Our target is an Lrp/AsnC family transcriptional regulator from the Asgard group of archaea, possibly just one domain of it. The site is a mostly helical surface where acidic side chains sit beside a tyrosine, a glutamine and a leucine.

Here is the target: MATPVEENYLKAYVMCTVQLGKTNEVLAALKKIPNITSVAVITGEYDIIVRVETKTMDEMYDRTQEIHLVKGIVETTTSVIQKEF

And here is the starting binder, a nanobody: EVQLLESGGGEVQPGGSLRLSCAASGFTFSSYYMSWYRQAPGKQREWVSIIFRAGRAYYAESVKGRFTISRDNAKNTLYLQMSSLRAEDTAVYYCARLPPGARRLIAEEGVDYWGQGTLVTVKP

The two are predicted to dock like this:
């Protein structure tokens, strides 16, 4: 059995709040941003959670800034994943 | 000393085109996000466009599809190609630099250095 080659990606969740009535527009815009591996509409304090995976911290910073620029997003909070089980 | 020197402004007919340039010096240009702003007479300065370090670009809705921001990191130069110009595009256009780690990318409060501006006049 061959050991798979693991890629070292930086991984983060970006939690977003969205202006009332703008969810569909935000979802469409998020599809255009590279390195987003999932987008979920969620319940609670945030409206959308975005999974981002990049090879460098510069790319991660750029991706999180691009998400924040999406028209209809009000606030973002980024949590870089320290460890996944 | 950081300097941002705009050029390329002038008078143009509606539907015309202009290309603005901003020559940058005194810093590592390729490491910074760069923006264009504009200020029409009697109005507040407004964000026009931003370009990220690797060339990804974003635009104000009012100019999307008509303006193209670009950068030449080898020449330390920022550009704004303006097409399909309208009277409402008449303004002084400013080159702007955002500091590293800026959190307010499209508000003028996030800008740490401004150029002198170049006037674009779209004739009626």
């Amino acid at each position: 059995m061959a050991t798979p080659v693991e890629e070292n990606y930086l991984k983060a969740y970006v939690m977003c709040t969205v202006q009332l009535g703008k969810t569909n527009e935000v979802l469409a815009a998020l599809k255009k941003i590279p390195n987003i591996t999932s987008v979920a509409v969620i319940t609670g304090e945030y409206d959308i959670i975005v999974r981002v995976e990049t090879k460098t911290m510069d790319e991660m910073y750029d991706r999180t800034q691009e998400i924040h620029l999406v028209k209809g997003i009000v606030e973002t909070t980024t949590s870089v994943i320290q460890k996944e089980f | 000393e950081v300097q941002l020197l705009e050029s390329g402004g002038g008078e143009v007919q509606p539907g015309g085109s202009l290309r603005l340039s901003c020559a940058a010096s005194g810093f590592t240009f390729s490491s910074y996000y760069m923006s264009w702003y504009r200020q029409a007479p009697g109005k507040q300065r407004e964000w026009v466009s931003i370009i990220f370090r690797a060339g990804r670009a974003y635009y104000a809705e009012s100019v999307k599809g008509r303006f193209t921001i670009s950068r030449d990191n080898a020449k330390n130069t920022l550009y704004l190609q303006m097409s399909s110009l309208r009277a409402e595009d008449t303004a002084v256009y400013y080159c702007a630099r955002l500091p590293p780690g800026a959190r307010r990318l499209i508000a003028e409060e996030g800008v740490d250095y401004w150029g002198q501006g170049t006037l674009v006049t779209v004739k009626p």

Numbering runs sequentially along each chain, without an antibody scheme. Every structure and every effect on binding that we discuss comes from a computer model's assessment of the interface, and none is measured.

At the start, the binder's CDR1 loop offers Tyr33 to target Tyr61 and Asp62. CDR2 spans the target's acids Asp58, Asp62 and Glu66, while CDR3 reaches its Tyr61, Gln65 and Leu69. Each candidate is made from the best design so far, which we call the template.

## Candidate 1

We begin with Tyr33Ile + Tyr58His + Ala102Pro, which is predicted to impair binding. In the template, binder Tyr33 and Tyr58 hydrogen-bond to target Asp62 and Glu66 respectively, and the binder's Ala102 backbone bonds to target Tyr61 and Gln65. Each replacement could disturb these bonds, but the candidate cannot be placed reliably, so we cannot single one out.

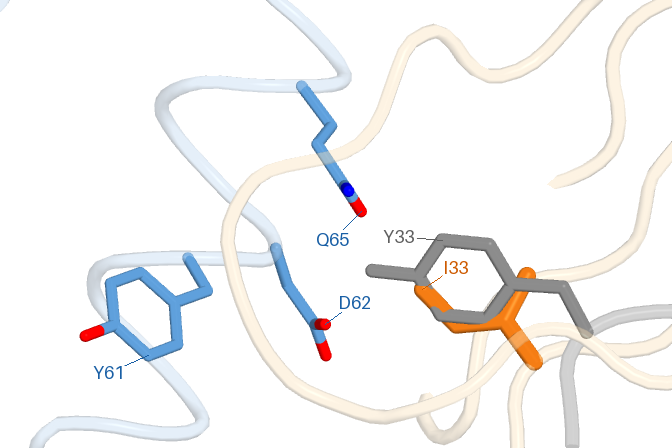
Tyr33Ile, with the old side chain in gray, the new one in orange, and target Tyr61, Asp62 and Gln65 in blue. In every panel, a dashed line is a polar contact in that particular model; the description keeps to bonds found in a majority of the models.

## Candidate 2

Gly101Arg + Leu105Phe comes out behind in the prediction. Binder Gly101 only grazes target Tyr61, while Leu105 rests against target Gln65 and Leu69. The new contacts are uncertain. A rigid ring may fit poorly in the leucine's place, or losing glycine may restrict the loop.

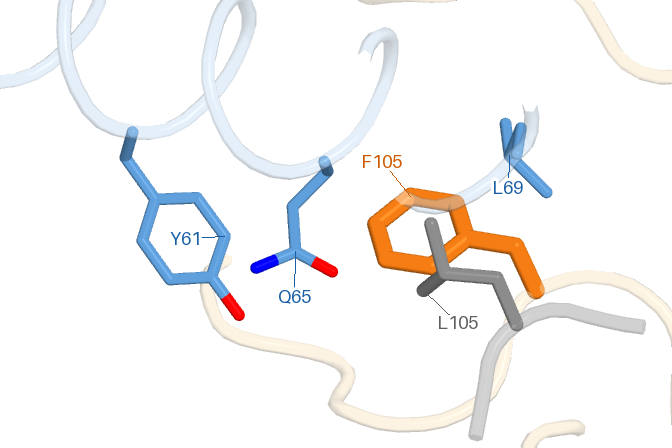
Leu105Phe beside target Tyr61, Gln65 and Leu69.

## Candidate 3

With Leu105Trp + Ile106Phe, the nanobody is expected to be a far weaker binder. Both original CDR3 side chains lie against target Leu69. The replacements are still hydrophobic, so excess bulk is a plausible problem, although we have no dependable structure to check.

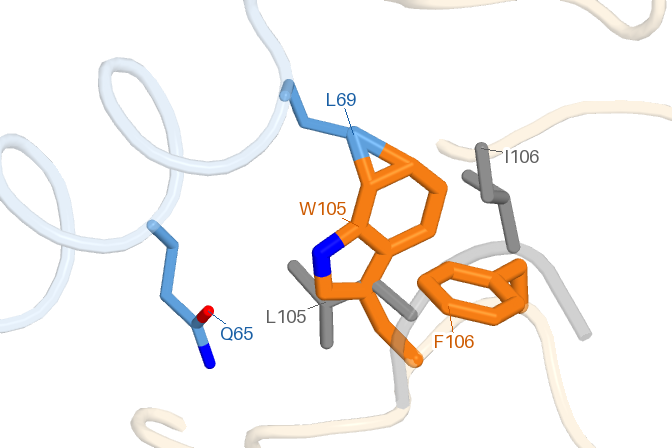
Leu105Trp + Ile106Phe with target Gln65 and Leu69.

## Candidate 4

Arg56Lys, in CDR2, is predicted to bind worse. The arginine lies along target Pro34 and forms a salt bridge with target Glu66, despite the target's positive Arg63 nearby. Lysine keeps the charge, yet gives no settled binding arrangement. That suggests arginine's reach and flat, hydrogen-bonding tip matter here.

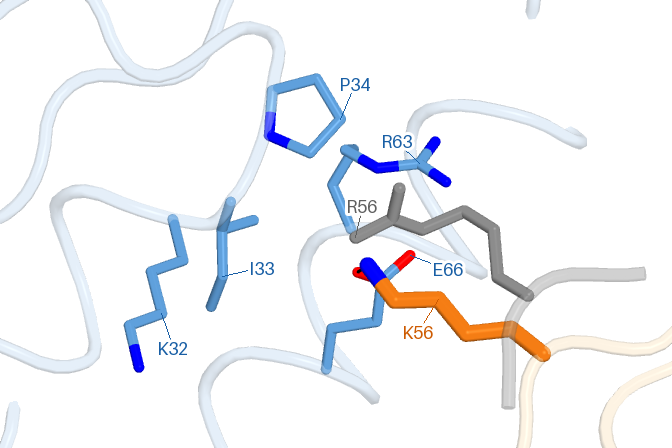
Arg56Lys among target Lys32, Pro34, Arg63 and Glu66.

## Candidate 5

Gly101Tyr + Ile106Leu is predicted to improve binding. Binder Leu106 keeps the contact with target Leu69, and position 101 trades a light touch on target Tyr61 for one on Gln65. Nearby, binder Tyr33 shifts its packing from target Tyr61 to Gln65, and the binder's Pro100 backbone gains a hydrogen bond to that glutamine, while its Ala102 loses the bond to Tyr61. The loop may be settling differently, though neither replacement can take sole credit. This becomes the template.

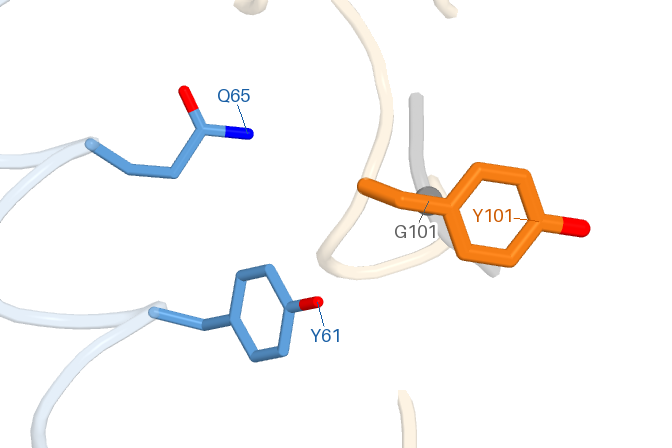
Gly101Tyr near target Tyr61 and Gln65.

## Candidate 6

Tyr101Gln leaves predicted binding about the same. The glutamine lies against target Tyr61, where the tyrosine only brushes target Gln65. So an added contact need not bring an advantage, and an aromatic ring seems dispensable here. The template keeps Tyr101.

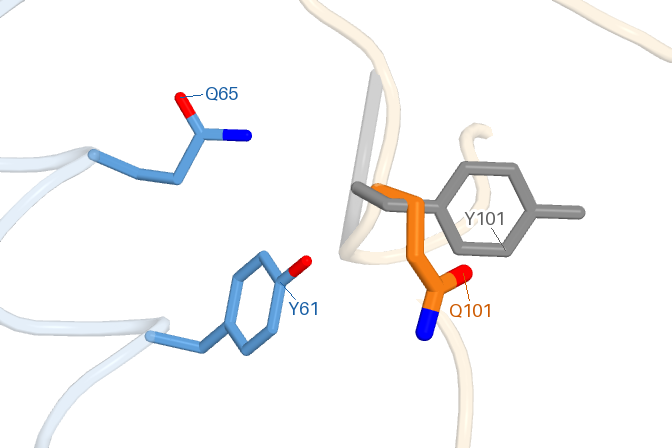
Tyr101Gln alongside target Tyr61 and Gln65.

## Candidate 7

Tyr58Asp + Tyr101Gln + Arg103His is predicted to destabilize the complex greatly. In the template, binder Tyr58 hydrogen-bonds to target Glu66 and covers Leu69, while binder Arg103 just reaches target His68. The candidate's own contacts are unresolved. Since Tyr101Gln is neutral alone, suspicion falls on the aspartate, which removes a ring and would put negative charge beside Glu66. The histidine may contribute too.

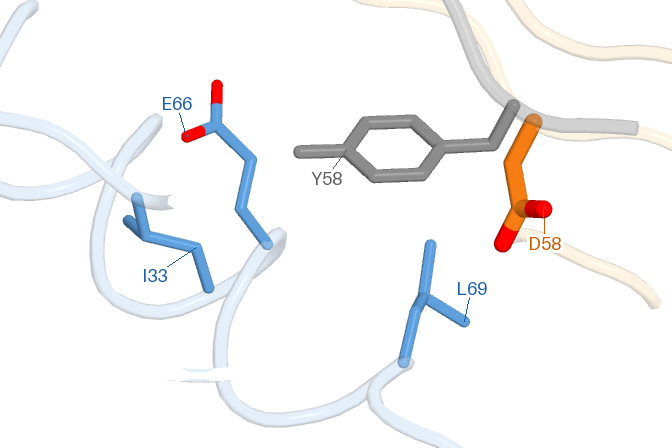
Tyr58Asp with the target's Ile33, Glu66 and Leu69.

## Candidate 8

Tyr33Ile + Ala54Leu comes out ahead in the prediction. Binder Ile33 gives up the tyrosine's hydrogen bond to target Asp62 and sits against Tyr61 and Gln65. Where binder Ala54 has no lasting contact, leucine reaches target Asp58 and Glu59, and its backbone bonds to Asp62. The backbones of binder Arg53 and Arg103 also gain bonds to target Asp62 and His68 respectively, although bonds to target Asp58 and Gln65 disappear.

Leucine plausibly helps by covering the carbon portions of acidic side chains. Notice that Tyr33Ile also appears in candidate 1, so a combination's result says little about each member. We carry both replacements forward.

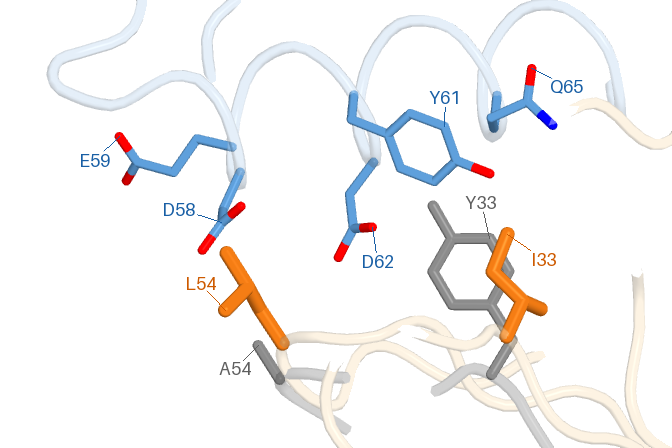
Tyr33Ile + Ala54Leu with target Asp58, Glu59, Tyr61, Asp62 and Gln65.

## Candidate 9

Arg53Lys + Arg56Tyr + Tyr58Asn, all in CDR2, is predicted to bind far worse. In the template, Arg53 forms a salt bridge with target Asp58, and binder Arg56 and Tyr58 both hold target Glu66. No trustworthy complex emerges, but changing both of that glutamate's polar partners at once is a likely cost.

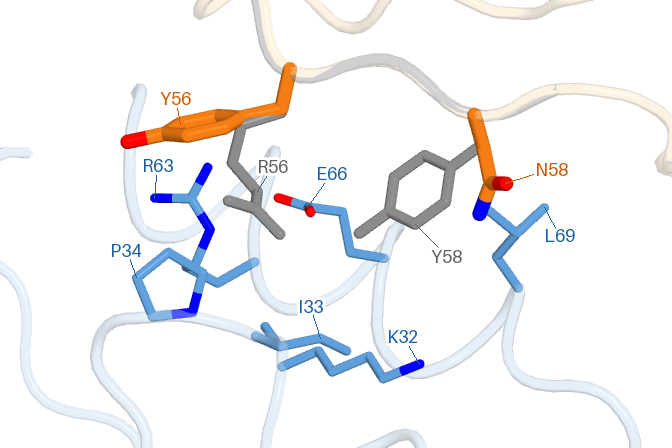
Arg56Tyr + Tyr58Asn laid onto the template's pose, near target Pro34, Arg63, Glu66 and Leu69.

## Candidate 10

Leu106Tyr is expected to give a weaker binder. Like the leucine, the tyrosine contacts target Leu69, and it even adds a hydrogen bond to that residue's backbone. The contacts do not explain the loss, and Leu106 stays.

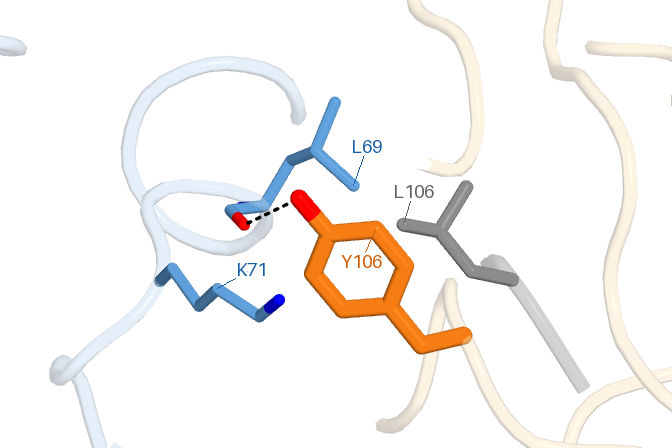
Leu106Tyr next to target Leu69 and Lys71.

## Candidate 11

Arg56Leu falls far behind in the prediction. The template's arginine hydrogen-bonds to the backbone of target Lys32, lies against Pro34 and pairs with Glu66. We cannot say where the leucine sits, but its side chain can supply neither polar interaction. Together with the lysine result, this suggests that the position needs arginine's particular combination of shape and charge.

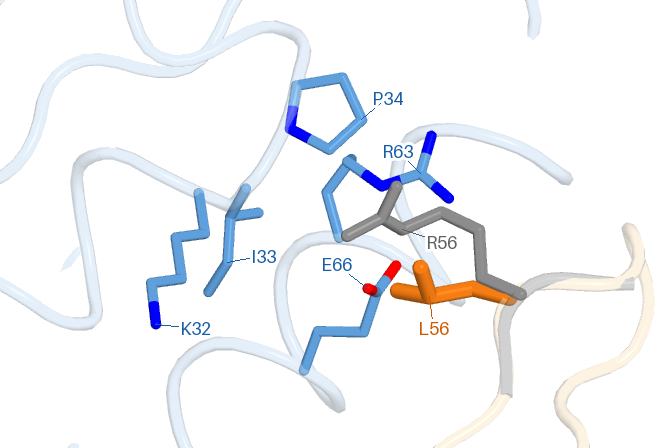
Arg56Leu superimposed on the template's pose, with target Lys32, Pro34, Arg63 and Glu66.

## Candidate 12

Pro100Arg, in CDR3, is predicted to stabilize the complex. The proline skims target Tyr61, and the arginine makes only glancing contact with Tyr61 and Gln65. The larger changes are elsewhere: binder Tyr101 gains a hydrogen bond to target Tyr61, and binder Arg53 gains one to target Gln65 while losing its salt bridge to Asp58. Binder Ile33 and Leu54 each lose some packing. Perhaps removing proline's constraint lets the loop sit more favorably. Arg100 joins the template.

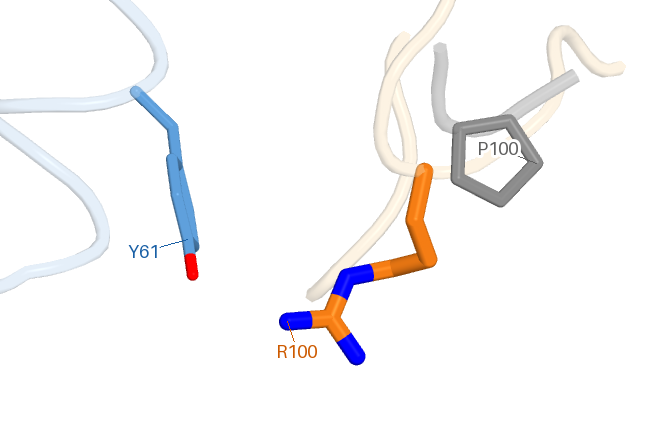
Pro100Arg beside target Tyr61.

## Candidate 13

Phe52Trp + Arg53Tyr is predicted to impair binding severely. Binder Phe52 occupies the middle of the site, against target Asp62, Gln65, Glu66 and Leu69, and binder Arg53 forms a salt bridge with that aspartate. Bulkier rings may crowd the helix, but without a reliable placement this remains an inference.

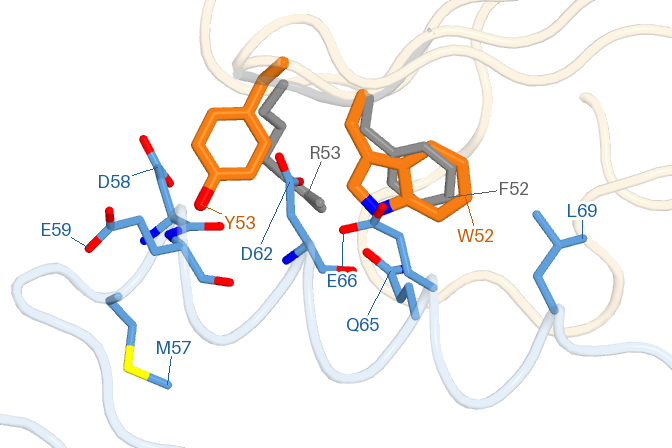
Phe52Trp + Arg53Tyr laid onto the template's pose, with target Asp58, Asp62, Gln65, Glu66 and Leu69.

## Candidate 14

Arg53Leu + Pro99Lys + Arg104Tyr is expected to make a stronger binder. Binder Leu53 gives up the salt bridge to target Asp62 and the hydrogen bond to Gln65. It keeps the backbone bond to Asp62 and nestles against target Asp58, Tyr61 and Asp62. Binder position 99 goes from no steady contact to a faint one with target Tyr61, and position 104 has none before or after.

Binder Ile33 and Leu54 regain their lost packing, and the Arg100 backbone bonds to target Tyr61, while other CDR3 hydrogen bonds go. Better nonpolar fit may outweigh the polar losses, but the replacements are not tested separately. All three enter the template.

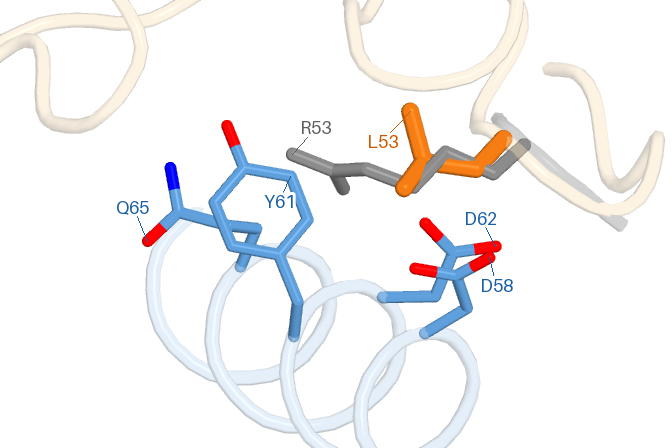
Arg53Leu among target Asp58, Tyr61, Asp62 and Gln65.

## Candidate 15

With Leu53Tyr, the design is predicted to bind much worse. The leucine fits against target Asp58, Tyr61 and Asp62, whereas the tyrosine version finds no convincing position. As candidate 13 also suggests, a spot that accepts leucine or flexible arginine may have no room for a rigid ring.

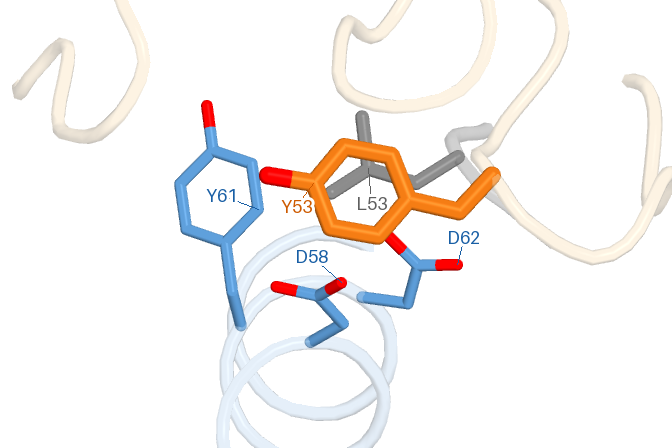
Leu53Tyr with target Asp58, Tyr61 and Asp62.

## Candidate 16

Leu53Thr + Leu105Ile comes out behind in the prediction. Binder Thr53 keeps the backbone bond to target Asp62 and adds a side-chain bond, but no longer reaches target Asp58. Binder Ile105 stays on target Leu69 and loses Gln65. Either loss of packing could outweigh the new bond, and the template keeps both leucines.

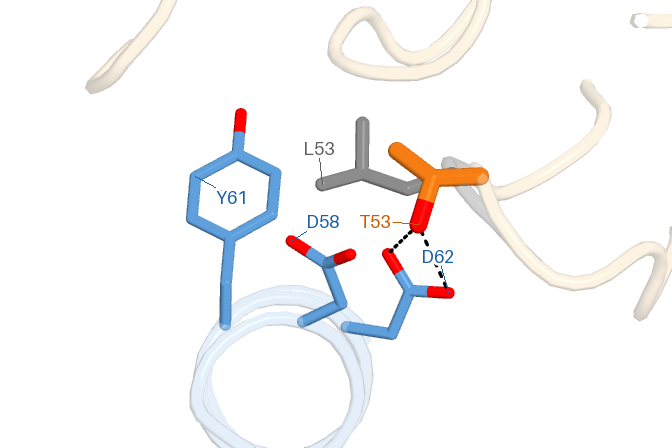
Leu53Thr beside target Asp58, Tyr61 and Asp62.

## What this target wants

The best design is candidate 14, predicted to bind far better than the start, with a confidently modelled interface. It carries Tyr33Ile + Arg53Leu + Ala54Leu + Pro99Lys + Pro100Arg + Gly101Tyr + Arg104Tyr + Ile106Leu.

Here is its sequence: EVQLLESGGGEVQPGGSLRLSCAASGFTFSSYIMSWYRQAPGKQREWVSIIFLLGRAYYAESVKGRFTISRDNAKNTLYLQMSSLRAEDTAVYYCARLKRYARYLLAEEGVDYWGQGTLVTVKP

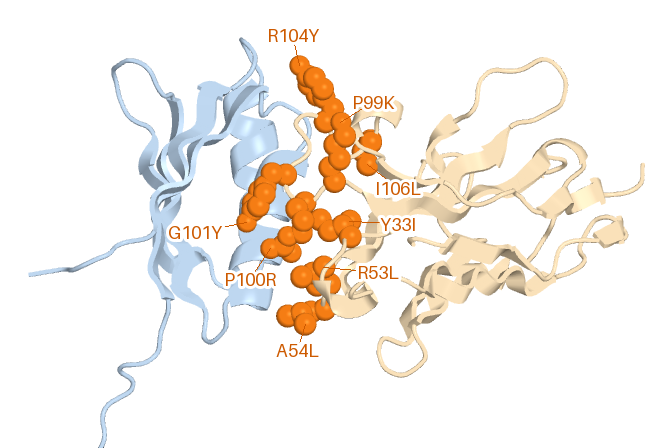
The whole final complex, with the target pale blue, the binder pale orange and side chains that differ from the start as orange spheres.

The predictions favor an interface built around CDR2. Binder Phe52 sits at the center, with Arg56 and Tyr58 holding target Glu66. The case for arginine is the clearest, since both single replacements there lose ground. Around target Asp58, Tyr61 and Asp62, the favored binder has aliphatic side chains, Ile33, Leu53 and Leu54, and bonds to Asp62 through its backbone. Even this acidic patch seems not to require a positive partner.

In CDR3, the predictions favor leucines at 105 and 106 against target Leu69, and arginine over proline at 100. Position 101 accepts tyrosine or glutamine, and in the final model binder Arg103 forms a salt bridge with target Glu75.

They disfavor tyrosine at binder positions 53 and 106 and, on evidence from combinations only, tryptophan at 52, aromatic rings at 105 and smaller polar residues at 58. Above all, they favor keeping a close fit along the helix, even over gaining another hydrogen bond.